# Substitutions in a nanobody against a flavodoxin-like protein

The target is a flavodoxin-like domain-containing protein from unclassified Porticoccaceae.

Target sequence: MTIDESHLTEGMATASNIRVLFGSETGTAEEFAFDLGTALQSEDYACEVTDFDDYSSADLAAEELVIVVTSTYGNGEAPYNAEDTYTWLETEQPDLNKLSFSVCALGDTGYPAFAQAGKDFDRFLGECGAERILPRFEIDACFDESIEPFIELVKNWLSEHGARFKK

Starting nanobody, numbered sequentially along the chain: DVQLVESGGGLVQAGGSLGLSCAASGTLSNVILMGWYRQAPGKQREMVATSIRGRRATYADSAKGRFTISRDNAKNTVYLQMNSLKPEDTAVYYCNYLVLKSPTLFGHYWGQGTQVTVSS

All structures and binding changes described here are computed predictions, not laboratory measurements.

1. The nanobody's Leu105, in CDR3, only grazes target Pro135, Arg136 and Glu138. What does L105K do? It is predicted to be strongly deleterious, so the starting design remains the baseline. The mutant cannot be placed reliably on the target. Lysine may be repelled by target Arg136, although such light contacts hardly explain so large an effect.

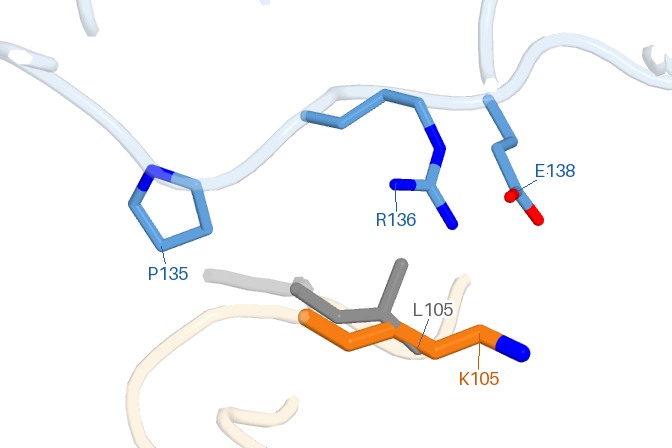
L105K beside target Pro135, Arg136 and Glu138, with the old side chain gray, the new one orange and target residues blue. Here and below, any dashes link polar atoms that lie close in one sampled model; the description keeps to bonds found in a majority of the models.

2. Phe106 in CDR3 lies against target Leu134, Pro135, Phe137 and Leu153, and its backbone hydrogen-bonds to that of target Arg136. How does adding a hydroxyl through F106Y affect binding? The substitution is expected to enhance affinity and enters the baseline. Tyr106 keeps every contact except the one with Leu134, so the source of the gain is unclear.

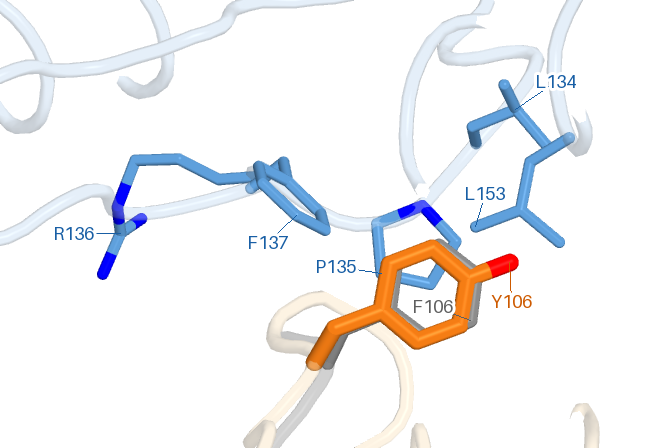
F106Y with target Leu134, Pro135, Arg136, Phe137 and Leu153.

3. Ile52 in CDR2 touches target Asn156, while Thr104 in CDR3 meets target Arg132 and, like Tyr106, pairs with the target backbone at Arg136. What follows from I52F/T104I/Y106F? The calculation disfavors it, and the baseline stands. Those contacts persist, Phe106 regains target Leu134, and binder Arg56 gains hydrogen bonds to target Asn156 and Ser159. However, binder Leu33 and Arg55 lose their packing against target Leu153 and Glu160, respectively, which may outweigh the gains.

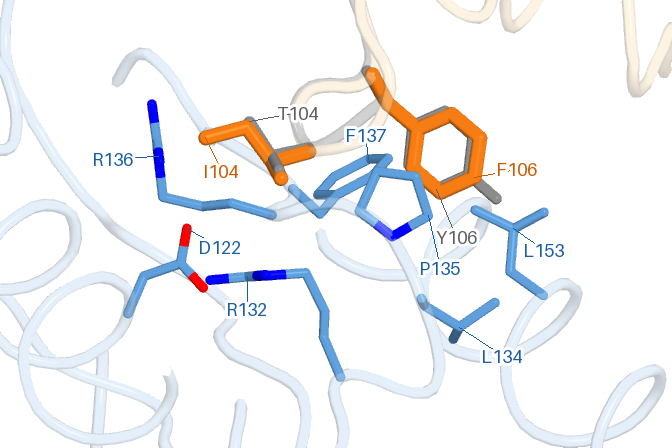
Y106F and T104I near target Arg132, Leu134 through Phe137, and Leu153.

4. Arg56 in CDR2 has no lasting target contact in the baseline. How does I52F/R56K/Y106F fare, given that it also alters the side chains against target Asn156 and Phe137? It is predicted to diminish binding and is set aside. Phe52 still touches Asn156, Lys56 finds no partner, and Phe106 recovers target Leu134. Undoing the earlier tyrosine gain may account for some of the decline.

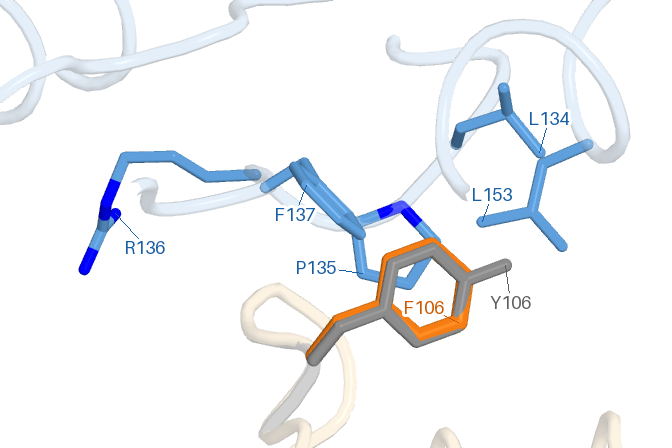
Y106F against target Leu134 through Phe137 and Leu153.

5. Val99 in CDR3 also lacks a steady partner, whereas Tyr106 rests on target Pro135, Phe137 and Leu153. What is the effect of V99T/Y106F? Reduced affinity is expected, leaving the baseline unchanged. Thr99 makes no stable contact, and Phe106 again adds target Leu134. The return to phenylalanine could be enough to explain the result, so the role of threonine is unresolved.

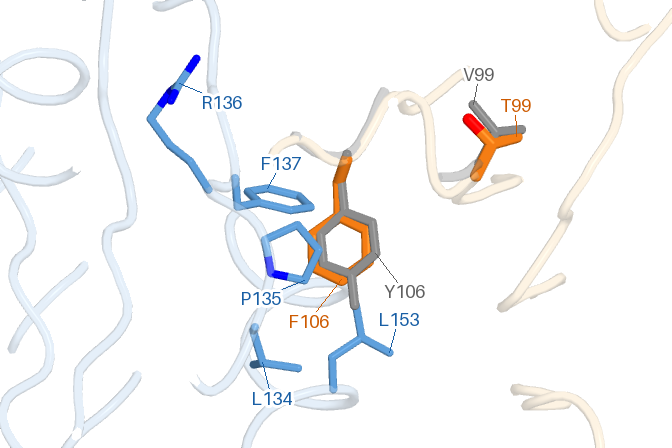
Y106F and V99T, shown with target Leu134 through Phe137 and Leu153.

6. What if I52F/T104I changes the residues touching target Asn156 and Arg132 while binder Tyr106 stays? This pair is predicted to be deleterious and is not kept. Both positions retain their partners, but packing by binder Leu33 on target Leu153 and by binder Arg55 on target Glu160 disappears, as in the third mutant. One or both larger side chains may nudge neighboring loops out of place.

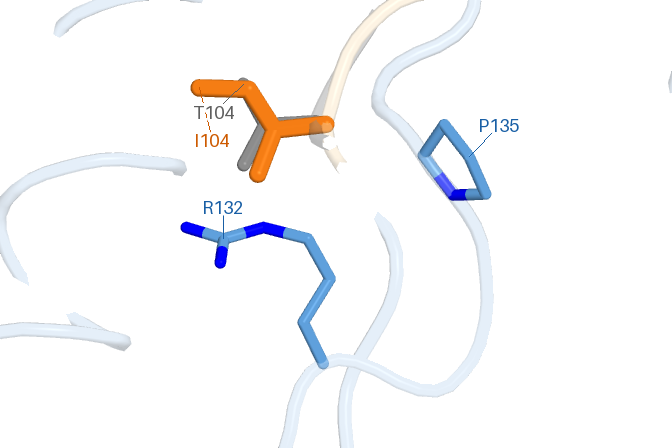
T104I beside target Arg132 and Pro135.

7. His108 in CDR3 touches target Phe137 and Glu145, hydrogen-bonding to Glu145 and to the target backbone at Glu138. What happens when it changes along with the unengaged Arg56 and the well-packed Tyr106, in R56K/Y106F/H108N? The calculation strongly favors this mutant, which becomes the baseline. Asn108 keeps the Phe137 and Glu138 contacts but releases Glu145, while positions 56 and 106 behave as before. Binder Ile52 gains target Leu153, and binder Met47 loses target Glu152. Since the other two substitutions also appeared in the disfavored fourth mutant, H108N is the likeliest contributor, though it is never tested alone. Its compact amide may fit the target backbone more comfortably.

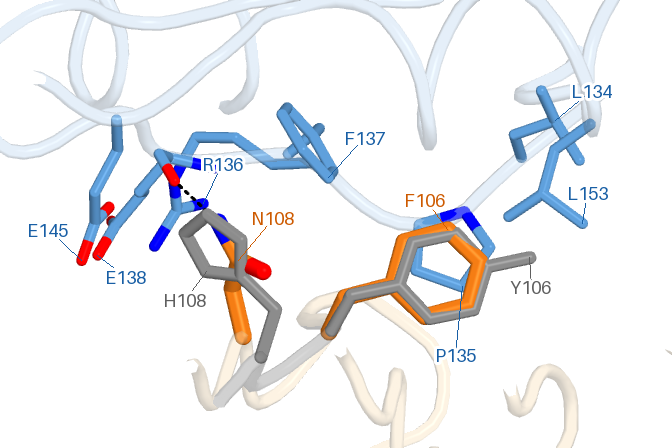
Y106F and H108N with target Leu134 through Glu138, Glu145 and Leu153.

8. Thr50 in CDR2 just brushes target Glu152, and Pro103 in CDR3 has only slight contact with target Arg132 and Pro135. Does T50S/P103V matter? It is predicted to be neutral, and the baseline is retained. Both new residues remain marginal to the interface, which probably explains the tolerance, although binder Phe106 picks up target Leu134.

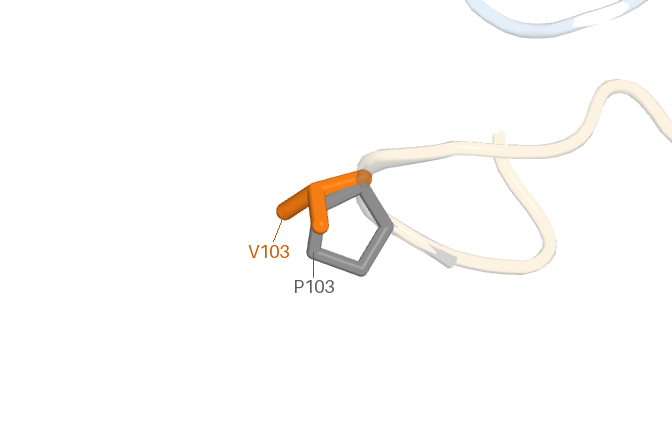
P103V, with no target residue near enough to be drawn.

9. Leu100 in CDR3 sits against target Pro135, while binder Thr50 scarcely reaches target Glu152. What should T50L/L100Q do? It is expected to reduce affinity sharply and is dropped. Leu50 now presses on Glu152, and Gln100 still meets Pro135. Elsewhere, binder Gln44 loses its hydrogen bond to target Glu31, and binder Arg45 and Leu98 lose packing with target Ser146 and Pro149, respectively. Either mismatch could be responsible: a hydrocarbon against a carboxylate, or a polar amide against a nonpolar ring.

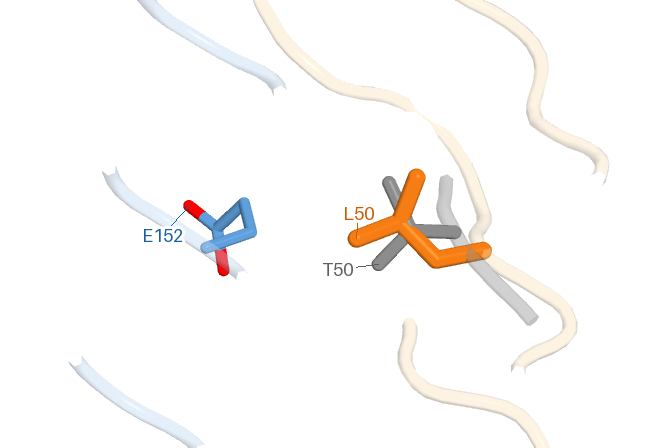
T50L next to target Glu152.

10. In CDR3, Leu98 covers target Phe137, Pro149 and Leu153, and Phe106 covers target Pro135, Phe137 and Leu153. How does the interface respond to L98P/F106A? Binding is predicted to diminish greatly, so neither substitution is kept. The model finds no dependable bound arrangement. Alanine removes a ring from this hydrophobic patch and proline may distort the binder's backbone, but their effects cannot be separated.

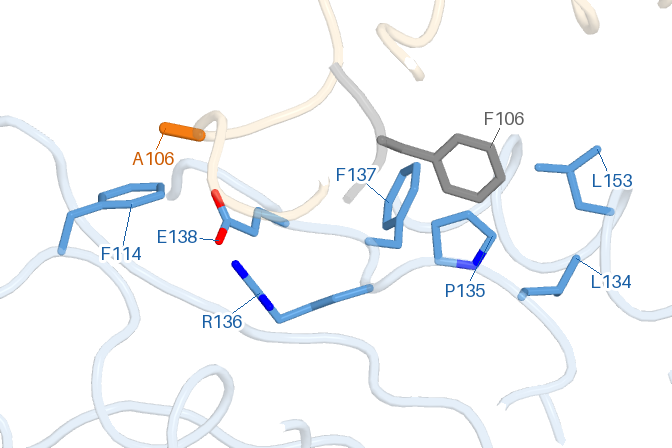
F106A, overlaid on the baseline pose, with target Phe114, Leu134 through Glu138, and Leu153.

11. What does L98F alone do, putting a ring where the binder's leucine meets target Phe137, Pro149 and Leu153? It is heavily disfavored by the calculation, and leucine stays. Phe98 holds Phe137 and Pro149 but loses Leu153. Framework residues Tyr37, Gln44 and Arg45 also lose their respective contacts with target Glu148, Glu31 and Ser146, suggesting that the extra bulk shifts the whole nanobody.

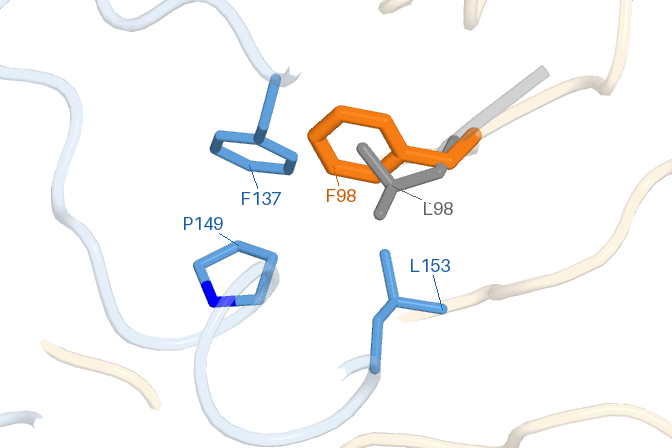
L98F among target Phe137, Pro149 and Leu153.

12. Leu33 in CDR1 contacts target Leu153, while Arg53 in CDR2 has no consistent partner. What comes of L33Y/R53S? The pair is predicted to be beneficial and joins the baseline. Tyr33 trades Leu153 for target Pro149 and Glu152, and Ser53 stays unengaged. Both Tyr33 and binder Thr50 now hydrogen-bond to Glu152. Binder Phe106 adds target Leu134, while binder Arg45, Arg55 and Asn96 lose some packing. Two hydroxyls serving one carboxylate plausibly explain the gain, though R53S may contribute.

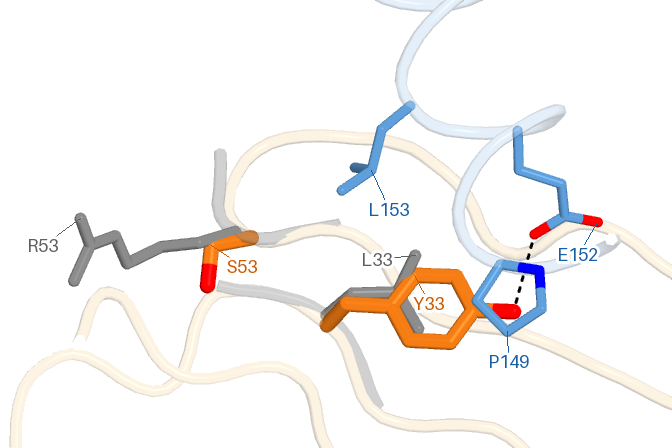
L33Y and R53S with target Pro149, Glu152 and Leu153.

13. Binder Ile52 now touches target Glu152, Leu153 and Asn156, and binder Leu98 still spans target Phe137, Pro149 and Leu153. Where does I52L/L98V lead? It is predicted to boost binding, and both substitutions are carried forward. Leu52 keeps only Asn156 and Val98 only Phe137, so the contacts do not explain the improvement. A smaller residue at 98 might ease crowding, consistent with the L98F result, but neither substitution is isolated.

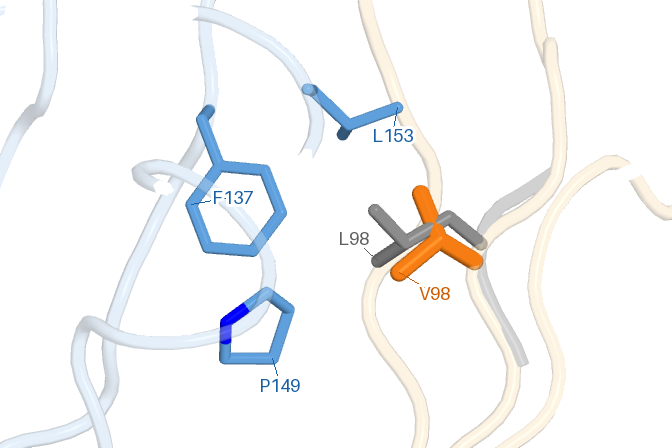
L98V facing target Phe137, Pro149 and Leu153.

14. With binder Phe106 on target Leu134, Pro135, Phe137 and Leu153, what does F106Y do in the present baseline? Essentially no change in affinity is expected, so phenylalanine remains. Tyr106 preserves these contacts and the backbone bond to target Arg136. The hydroxyl's earlier advantage apparently depends on the surrounding sequence.

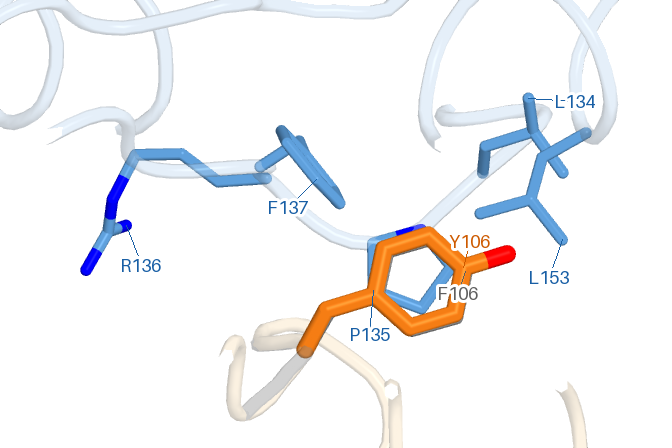
F106Y alongside target Leu134 through Phe137 and Leu153.

15. Binder Tyr33 rests on target Pro149 and hydrogen-bonds to target Glu152, which Thr58 in CDR2 only skims. What is the result of Y33K/T58H? It is predicted to be severely deleterious, and the baseline holds. No trustworthy pose emerges. Despite its complementary charge, lysine may be unable to replace the ring's packing, although histidine could share the blame.

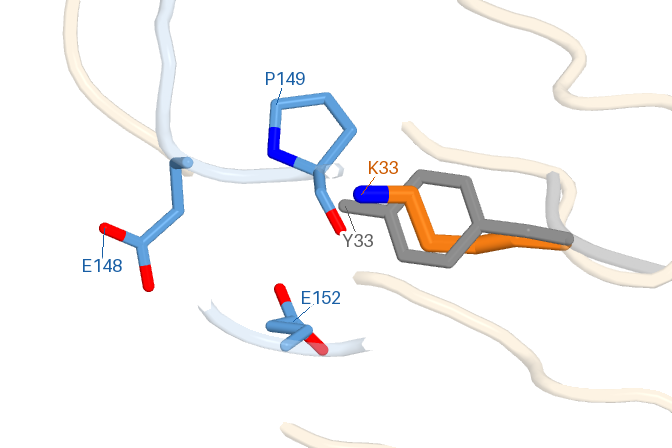
Y33K, overlaid on the baseline pose, with target Glu148, Pro149 and Glu152.

The best design is therefore the thirteenth mutant, which differs from the start by L33Y/I52L/R53S/R56K/L98V/H108N. Its interface is modelled with confidence, and it is predicted to bind far better than the starting nanobody.

Final sequence: DVQLVESGGGLVQAGGSLGLSCAASGTLSNVIYMGWYRQAPGKQREMVATSLSGRKATYADSAKGRFTISRDNAKNTVYLQMNSLKPEDTAVYYCNYVVLKSPTLFGNYWGQGTQVTVSS

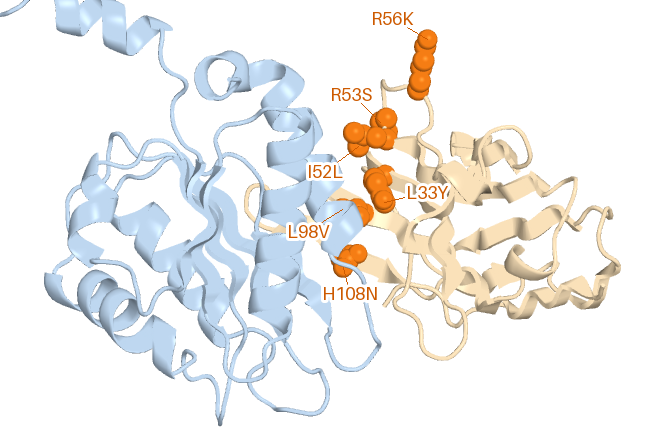
The final complex, with the target pale blue, the binder pale orange and side chains that differ from the start as orange spheres.

Against this target, the predictions favor a CDR3 that follows the strand from target Arg136 to Glu138, hydrogen-bonding to its backbone through the main chain of binder residues 104 and 106 and through residue 108, where asparagine appears preferable. They also favor nonpolar cover for the target patch around Pro135, Phe137 and Leu153: phenylalanine or tyrosine at binder position 106, a modest aliphatic residue at 98 and leucine at 100, with Leu105 retained alongside.

Along the target helix, the favored binder offers Tyr33 and Thr50 hydroxyls to Glu152, Leu52 to Asn156, and Arg55 to Asn156, Ser159 and Glu160. Its framework completes the surface, with Tyr37, Met47 and Trp110 packing around target Glu145 to Pro149, and Gln39, Gln44 and Arg45 adding hydrogen bonds.

The calculations argue most directly against lysine at binder position 105 and phenylalanine at 98. They also disfavor I52F/T104I, T50L/L100Q, L98P/F106A and Y33K/T58H, though only as pairs. Overall, they appear to reward side chains of suitable size and polarity more than additional contacts.